# Reshaping a minibinder for an ABC transporter ATP-binding protein

The target is a protein annotated as an ABC transporter ATP-binding protein, and the sequence used here may be just one domain of it. The binding site combines a helix near the N-terminus with neighbouring strands and loops, mixing nonpolar patches with charged side chains.

Target sequence: MINYKRHRRAVERLYEDKCTISRMVDVVKPSGEKRKELQAVYTDQSCKLSQKALASNGQTETANNIAYETKLFIAPEMEIRQGDTIEVTRYGRMLKFIAGEPFVYGSHQEVSMQRKGKA

Starting minibinder, 94 residues long: DEEEEEEEEEIKKLLKQLKRVLERMKKNGSEDFKEQAKAIARQLLKLVDDNFDDEINSIVSMLLFMLEDEENFDEFVEIILFVIEDLIEEFEEQ

Predicted starting complex, target first:
Amino acid sequence: MINYKRHRRAVERLYEDKCTISRMVDVVKPSGEKRKELQAVYTDQSCKLSQKALASNGQTETANNIAYETKLFIAPEMEIRQGDTIEVTRYGRMLKFIAGEPFVYGSHQEVSMQRKGKA
Amino acid sequence: DEEEEEEEEEIKKLLKQLKRVLERMKKNGSEDFKEQAKAIARQLLKLVDDNFDDEINSIVSMLLFMLEDEENFDEFVEIILFVIEDLIEEFEEQ
């Protein structure tokens, strides 16, 4: 028997990071012009950013020698969508990511992520 | 039934082994124990992935992913141990 509330409390102790989740929304300007703008839909959410370095024997001829697999672990209640921008802060350092498809479980959800605009 | 109980006992044994290795790693800081912990976690994931429900699989997968995170490994070991103890308790309700 799976006790989701107990497991949730256990994994929540891992959440040392904070994040802001933003997505593109349609905005109508005073001129009547329609634009897409990035707006925060969740702010200051506890989460855990984790990165696993992938082994790379086939280095590219560019200087980028290490590939990473990046995941976000966060409470399951937030509706995260593929394409959302996620800004994660740990100890004052901020990194930006683009959310992939989330997988939602009873105790948490995990979101594969790609680093936004930086090597 | 009896086959399911045998699989649960193997999972419990691996969880206890993982706990002991992490406790020794926390105490000593050895890279050998870190690699042992990852190996045990991979064995756990394979066993759980084949036989058990997605929630337990997801927790084990999350722990393995965090154990492979090189930047903050030492800071998480105590909390990872707490999560492992929660999983062991899940299987000790006999």
């Amino acid at each position: 028997m799976i006790n989701y509330k107990r497991h949730r409390r256990a994994v929540e102790r891992l959440y040392e990071d904070k994040c802001t989740i933003s997505r593109m929304v349609d905005v109508v300007k005073p001129s009547g012009e329609k634009r897409k703008e990035l707006q925060a839909v969740y702010t200051d959410q506890s989460c855990k950013l984790s990165q696993k370095a992938l082994a790379s024997n086939g280095q590219t001829e560019t200087a980028n020698n290490i590939a990473y697999e990046t995941k976000l672990f966060i409470a399951p209640e937030m509706e995260i969508r593929q394409g959302d921008t996620i800004e994660v802060t740990r100890y004052g350092r901020m990194l930006k990511f683009i959310a992939g498809e989330p997988f939602v479980y009873g105790s948490h959800q995990e979101v594969s992520m790609q680093r936004k605009g930086k090597a | 039934d009896e086959e399911e109980e045998e699989e649960e006992e193997e999972i419990k044994k691996l969880l206890k082994q993982l706990k002991r290795v992490l406790e020794r790693m926390k105490k000593n800081g050895s890279e050998d124990f870190k690699e042992q912990a990852k190996a045990i976690a991979r064995q756990l994931l394979k066993l759980v992935d084949d036989n058990f429900d997605d929630e337990i699989n997801s927790i084990v997968s999350m722990l393995l992913f965090m154990l492979e995170d090189e930047e903050n490994f030492d800071e998480f070991v105590e909390i990872i141990l707490f999560v492992i103890e929660d999983l062991i308790e899940e299987f000790e309700e006999q």

All the structures and outcomes described here are computed predictions, and none comes from an experiment.

The binder meets the target mainly through two helices. Helix 3 runs from the target's Ile2 and its loop around Gly106 to the strands carrying Ser50, Lys52 and Phe73. Helix 4 lies along the target helix bearing Arg6, His7, Ala10 and Leu14. Each variant makes a few replacements in the binder and is compared with the template, meaning the best design so far.

## 1. What does Ser58Gly/Phe65Trp/Glu68Gln do?

Prediction: Affinity is expected to stay about the same.

In helix 3, the larger Trp65 ring keeps phenylalanine's contacts, reaches target Thr70 and hydrogen-bonds to target Ser50. Meanwhile, Gln68 gives up a salt bridge to target Lys52, and Gly58 only grazes target Tyr105. Gains and losses may cancel, and the starting design remains the template.

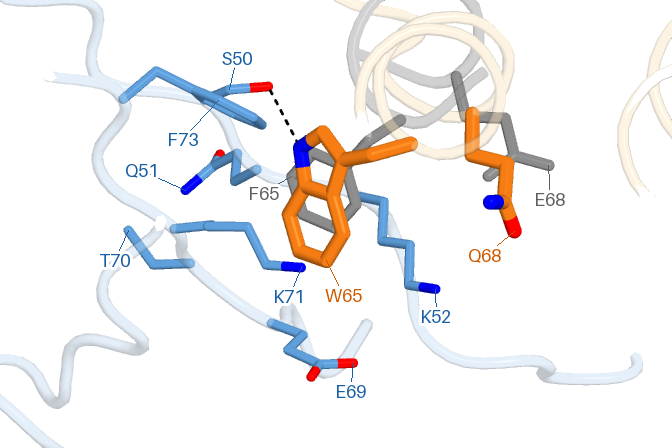
Phe65Trp and Glu68Gln near target Ser50, Lys52 and Phe73, with old side chains gray, new ones orange and target residues blue. Each close-up shows one of several predicted models, with close polar atoms joined by dashes; a bond that most other predictions lack is treated as absent in the text.

## 2. How does Glu55Lys/Met62Gln fare?

Prediction: This variant is far less likely to bind, by the model.

In the template, Glu55 hydrogen-bonds to the target's Gly106 and Ser107, while Met62 nestles among target Val11, Leu14, Phe73 and His108. The variant cannot be placed reliably. Plausibly, lysine fails because it cannot accept those hydrogen bonds, glutamine is too polar for that patch, or both.

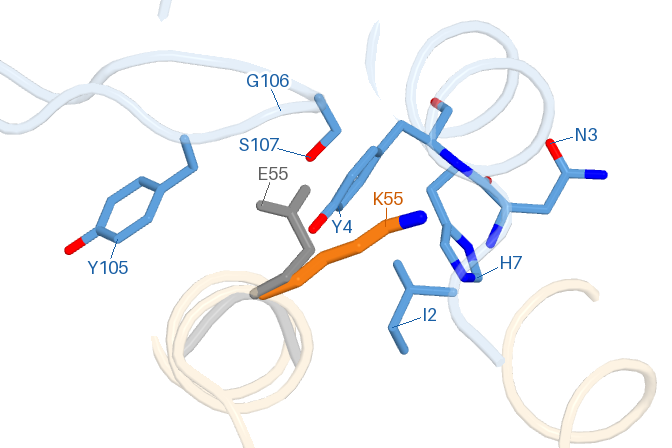
Glu55Lys laid onto the template's pose, near target Tyr4, Gly106 and Ser107.

## 3. What comes of Ile59Met/Phe65Tyr/Phe82Val?

Prediction: The result is a large predicted loss.

The original side chains cover three areas of the target: Ile59 meets His7, Phe65 lies across the strands, and Phe82 rests against Ala10 and Arg13. No convincing bound arrangement emerges, so the cause cannot be traced to any one replacement.

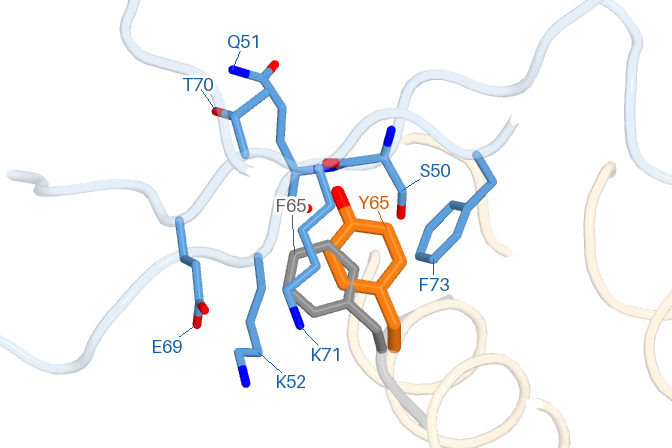
Phe65Tyr overlaid on the template's pose, beside target Ser50, Lys71 and Phe73.

## 4. Does Asp69Pro/Glu75Ala change the picture?

Prediction: The pair is expected to reduce affinity sharply.

Ala75 removes a negative charge near target Glu16, which looks helpful on paper. Proline, however, cannot reproduce the hydrogen bond from the binder's Asp69 to target Ser50, and it restricts the loop between helices 3 and 4. That may be the greater cost, though there is no dependable structure to check.

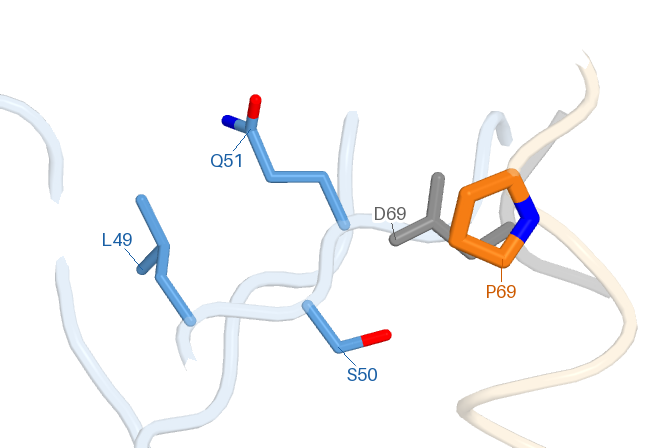
Asp69Pro superimposed on the template's pose, by target Leu49, Ser50 and Gln51.

## 5. What happens with Met66Tyr/Glu90Ser?

Prediction: This design is predicted to bind worse.

Tyr66 keeps methionine's neighbours and adds target Ser50. In helix 4, the short, neutral Ser90 touches target Ile2 but forfeits a salt bridge to Arg6 and a hydrogen bond to His7. The binder's Glu55 also loses its bonds to the target backbone. New hydrogen bonds to target His108 and Glu110 apparently do not compensate.

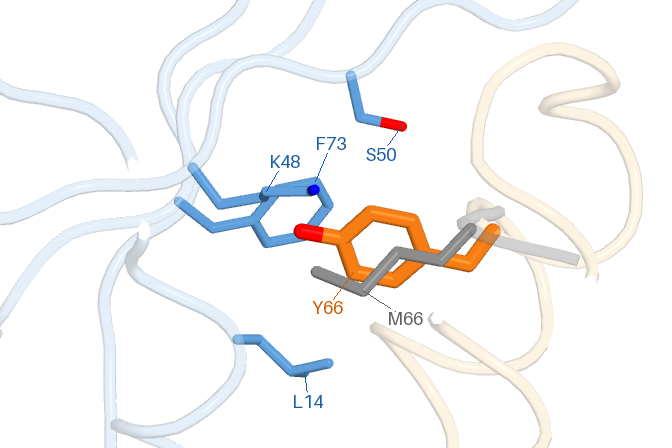
Met66Tyr among target Leu14, Lys48, Ser50 and Phe73.

## 6. Where does Asp54Trp/Asp69Leu lead?

Prediction: These replacements are predicted to diminish binding.

The binder's Asp54 only brushes target Tyr105, so it has little contact to lose. Leucine at binder position 69 has no polar group to offer target Ser50, making it a reasonable suspect, but the variant's placement is too uncertain to confirm this.

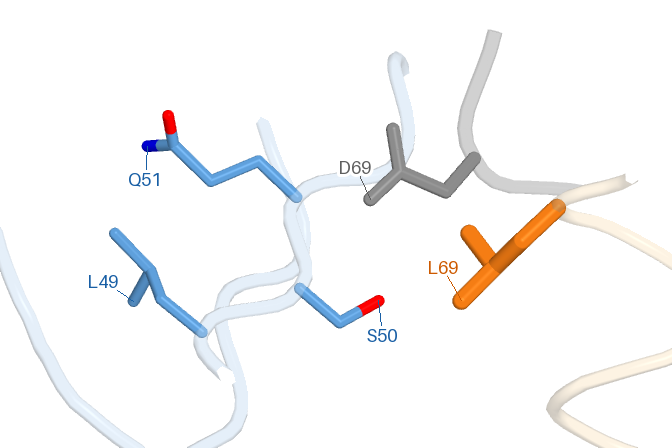
Asp69Leu next to target Leu49, Ser50 and Gln51.

## 7. How does Asp53Leu/Phe65Gln compare?

Prediction: By the model, it is less likely to bind.

Phe65 spreads over the target's strands, including Lys52, Lys71 and Phe73, whereas Gln65 retains only Ser50. A flat ring probably covers that surface better than a flexible amide. The binder's loop position 53 also loses its hold on target Ile2, which may contribute.

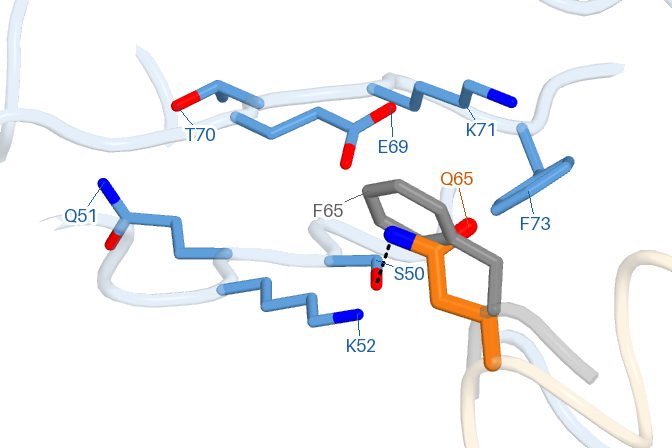
Phe65Gln facing target Ser50, Lys52, Lys71 and Phe73.

## 8. What is the effect of Glu55Ile/Met62Leu?

Prediction: A steep drop in affinity is expected.

Isoleucine cannot make glutamate's hydrogen bonds to target Gly106 and Ser107. Leucine keeps binder position 62 nonpolar, but its branched shape may fit less well between target Val11 and Phe73. Without a trustworthy model of the complex, either explanation remains possible.

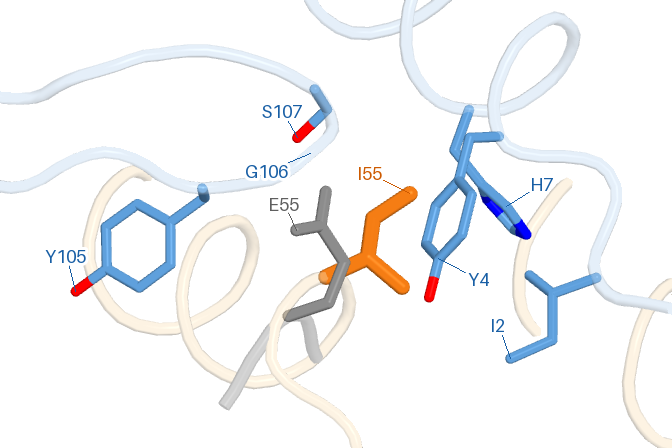
Glu55Ile near target Ile2, Tyr4, Gly106 and Ser107.

## 9. What follows from Ile56Phe/Asp86Leu/Glu90Asp?

Prediction: The combination is expected to enhance affinity, and it becomes the template.

Phe56 presents a larger nonpolar surface to target Ile2. In helix 4, Leu86 gives up aspartate's polar bonds to target Arg6 and His7 but still leans against both. The shorter Asp90 preserves its own salt bridge and hydrogen bond to that pair and now touches Ile2 as well.

More nonpolar contact, with an acid still serving the target's Arg6, could explain the gain, though no replacement is tested alone.

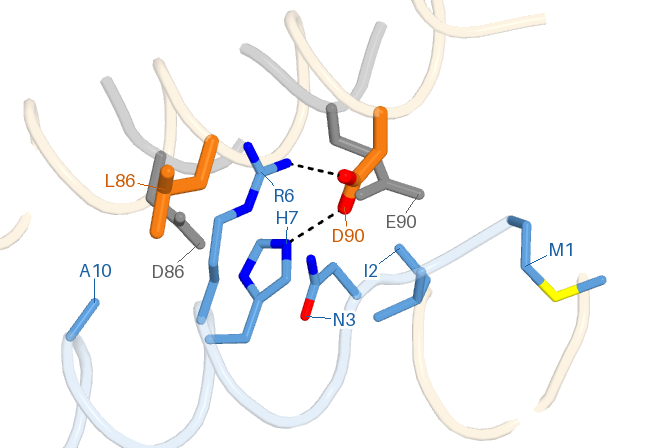
Glu90Asp and Asp86Leu beside target Ile2, Arg6 and His7.

## 10. How does the model judge Asp69Tyr/Glu93Gly?

Prediction: It is predicted to bind worse than the new template.

The binder's Asp69 hydrogen-bonds to target Ser50 and the backbone of Gln51, while the bulky tyrosine hardly reaches Gln51. Glu93 has only a marginal contact with target Arg6 in this template. The loop replacement therefore seems the likelier cause, although glycine could also loosen the end of helix 4.

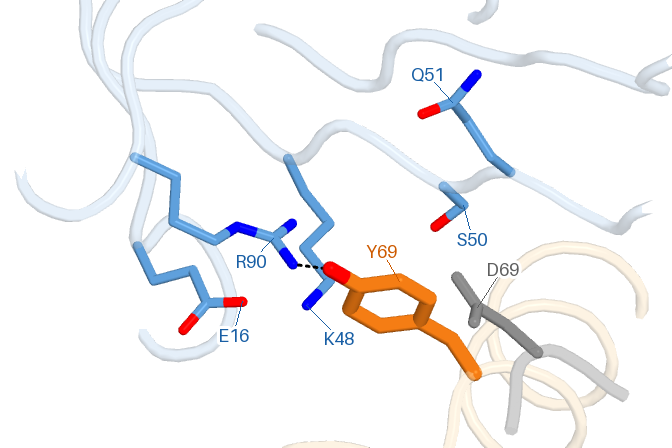
Asp69Tyr with target Lys48, Ser50 and Gln51.

## 11. What does Phe65Trp/Met66Gln do?

Prediction: This pair is predicted to boost binding greatly, and both replacements are carried forward.

Trp65 extends the ring's footprint to target Thr70. Gln66 stays against target Leu14 and Lys48, and its amide hydrogen-bonds to Ser50, a role the binder's Asp69 gives up. The binder's own Phe73 also settles against target Tyr91.

Broad aromatic cover beside a polar partner for Ser50 seems to suit these strands. Tryptophan brings no net gain with different companions in variant 1, so it cannot take sole credit.

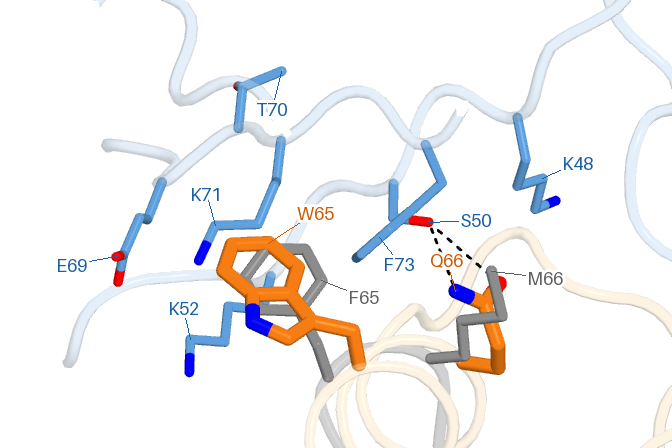
Phe65Trp and Met66Gln against target Lys48, Ser50, Thr70 and Phe73.

## 12. Does Asp53Glu/Glu68Gln make a difference?

Prediction: The outcome is a predicted loss.

Binder position 53 stays at the fringe with either acid. Gln68 still lies against target Lys52 but has no charge to form the salt bridge, and the adjoining binder loop loses contacts with target Gln51 and Tyr91. The missing bridge is a plausible cause, one that other changes may offset in variant 1.

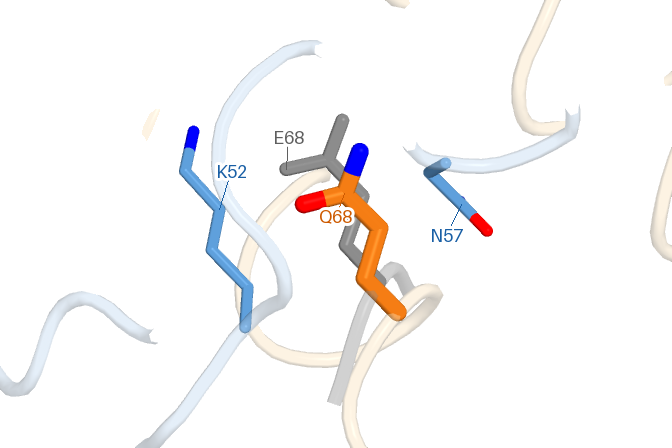
Glu68Gln near target Lys52 and Asn57.

## 13. How does Glu55Asp/Phe56Met/Glu71Asp fare?

Prediction: These replacements are expected to reduce affinity.

Asp55 keeps the charge but is one carbon shorter. Of glutamate's network with target Ile2, Tyr4 and the Tyr105 to Ser107 loop, only the hydrogen bond to the Gly106 backbone survives. Met56 still meets target Ile2, and binder position 71 remains peripheral, suggesting that reach at position 55 matters.

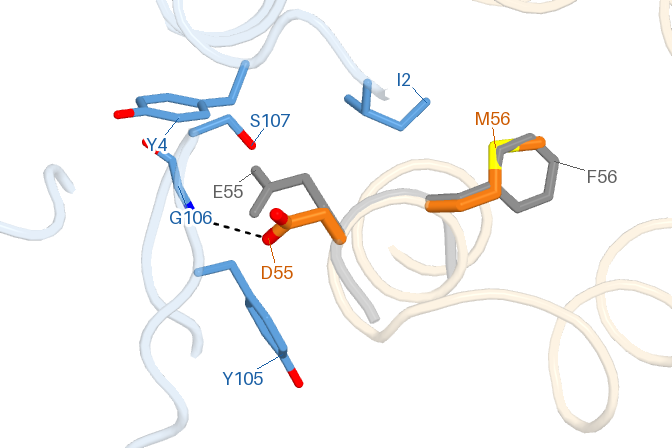
Glu55Asp and Phe56Met by target Ile2, Tyr4, Gly106 and Ser107.

## 14. What comes of Asp54Lys/Leu87Thr?

Prediction: Modelled binding is essentially unchanged, and the template stays.

Lys54 gains contact with target Tyr105, while the smaller Thr87 largely withdraws from target His7, perhaps an even trade. The binder's Glu55 also loses its hydrogen bonds to target Ser107, so that part of its network may be dispensable here.

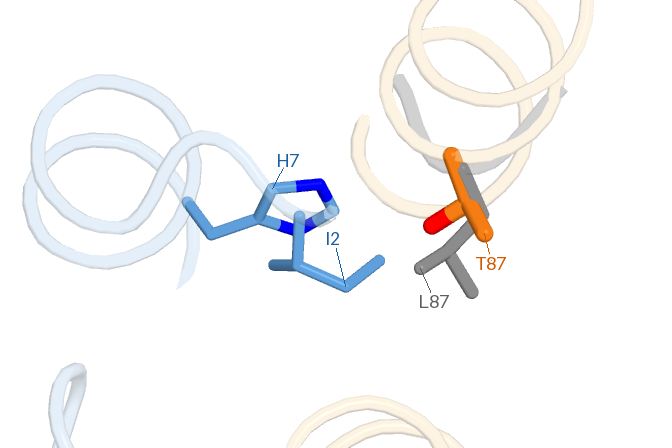
Leu87Thr beside target Ile2 and His7.

## 15. What happens with Ser58Gly/Val83Ile?

Prediction: By the model, this variant is about as likely to bind as the template, and it is not carried forward.

Ile83 uses its extra carbon to reach target Val11 as well as Ala10. Gly58 exchanges serine's contact with target Tyr105 for a backbone hydrogen bond to His108. These small rearrangements appear to be tolerated together.

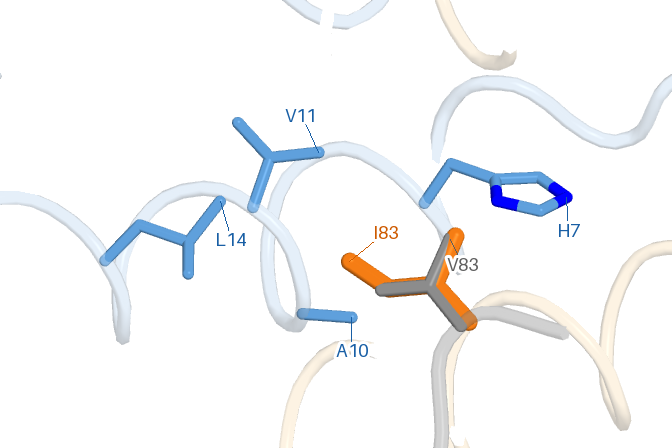
Val83Ile facing target Ala10, Val11 and Leu14.

## 16. Where does Phe56Ala/Glu68Lys/Glu93Met lead?

Prediction: The design is predicted to bind far worse.

Lys68 puts a positive charge beside target Lys52, turning an attraction into a likely repulsion. Met93 drops the salt bridge that glutamate makes with target Arg6 in this template, and Ala56 offers target Ile2 much less surface. All three may contribute.

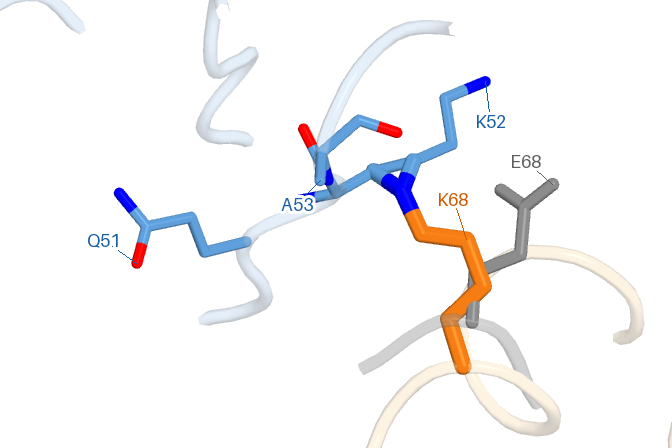
Glu68Lys next to target Gln51, Lys52 and Ala53.

## 17. How does Glu68Gln/Val83Ile compare?

Prediction: The pair is predicted to diminish binding.

Ile83 again reaches target Val11, as it does without a net penalty in variant 15. Gln68 again loses the salt bridge to target Lys52, as in variant 12. Together, these comparisons point to the negative charge at binder position 68 as valuable in this template.

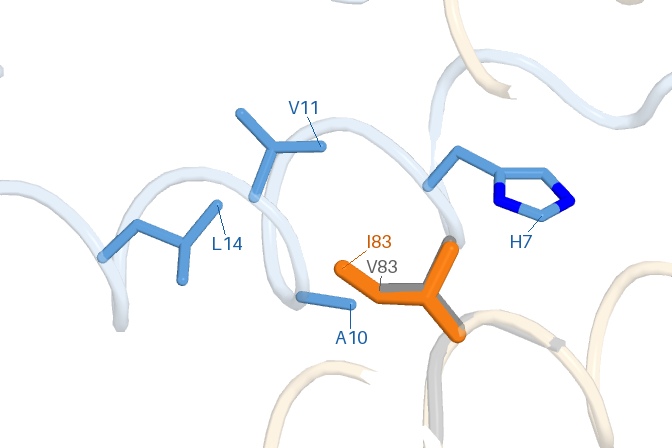
Val83Ile alongside target His7, Ala10, Val11 and Leu14.

## 18. What is the effect of Asp69Glu/Leu87Ile/Phe91Leu?

Prediction: Binding becomes much less likely, by the model.

The binder's longer Glu69 leaves target Gln51 for a salt bridge with Lys48 and a hydrogen bond to Ser50. Ile87 still meets target His7, and Leu91 gains target Ile2. However, the binder's Asn72 and Phe73 lose their links to target Lys48 and Tyr91. A disturbed loop may be responsible, but the contacts do not explain so large a loss.

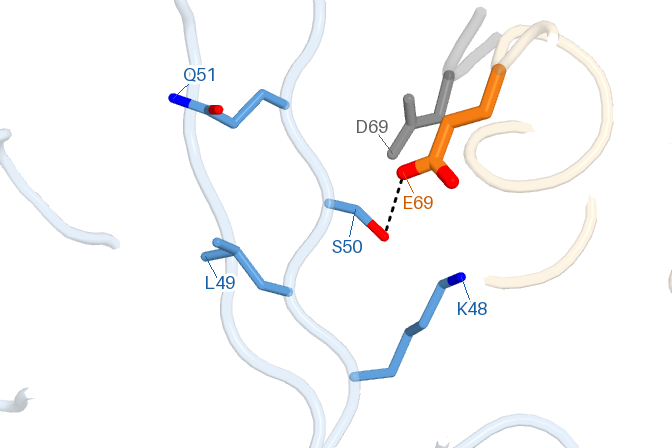
Asp69Glu near target Lys48, Ser50 and Gln51.

## 19. What follows from Asp54Trp/Met62Ser/Glu89Asp?

Prediction: The combination is expected to reduce affinity substantially.

Ser62 keeps contact with target Phe73 but no longer reaches Val11 or His108, probably leaving a gap in the middle of the interface. Asp89 loses the salt bridge to target Arg6, and the binder's Glu55 slips from target Ser107. The new contact between Trp54 and target Tyr105 apparently cannot make up for this.

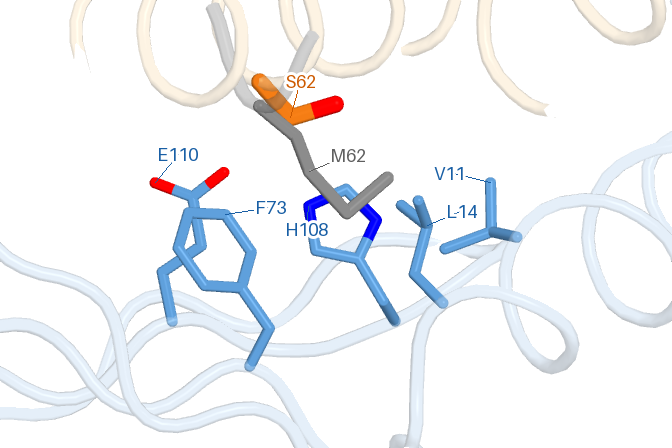
Met62Ser among target Val11, Leu14, Phe73 and His108.

## The resulting design

The best design is variant 11, which is predicted to bind far better than the start. It carries Ile56Phe/Phe65Trp/Met66Gln/Asp86Leu/Glu90Asp, and its interface is modelled with confidence.

Final sequence: DEEEEEEEEEIKKLLKQLKRVLERMKKNGSEDFKEQAKAIARQLLKLVDDNFDDEFNSIVSMLLWQLEDEENFDEFVEIILFVIELLIEDFEEQ

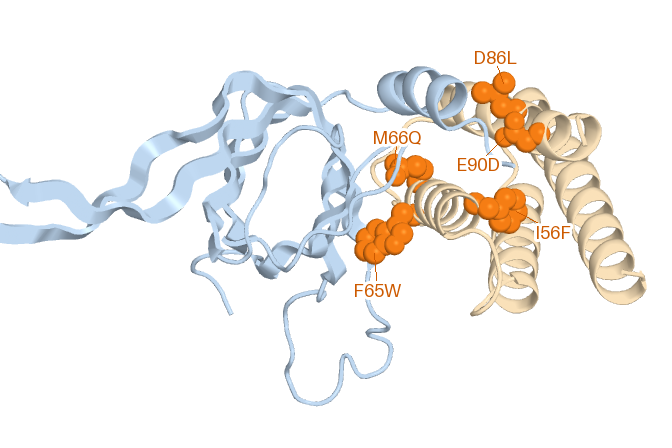
The whole final complex, with the target pale blue, the binder pale orange and the side chains that differ from the start as orange spheres.

## What this target wants from a binder

Along binder helix 3, the predictions favor a glutamate at 55, long enough to span the target's Tyr4 and Gly106 loop, and a sizeable nonpolar residue at 56 against target Ile2. They favor methionine at 62, between target Val11, Phe73 and His108. Over the strands, the preferred combination is tryptophan at 65, glutamine at 66 to bond with target Ser50, and glutamate at 68 opposite target Lys52. In the following binder loop, aspartate at 69 is favored, since every variant replacing it is a predicted loss.

Along helix 4, the best modelled interface places nonpolar side chains at 76, 79, 82, 83, 86 and 87 against the target helix. Acids at 89, 90 and 93 gather around target Arg6, with Asp90 also bonding to target His7.

The predictions disfavor variants that shorten Glu55 or remove its acid, replace Met62, put glutamine at 65, remove the acid at 90, or set a positive charge beside target Lys52. Even conservative swaps deserve caution, because keeping a charge does not guarantee keeping its partner. Since every variant combines several replacements, these preferences are inferences, firmest where different variants agree.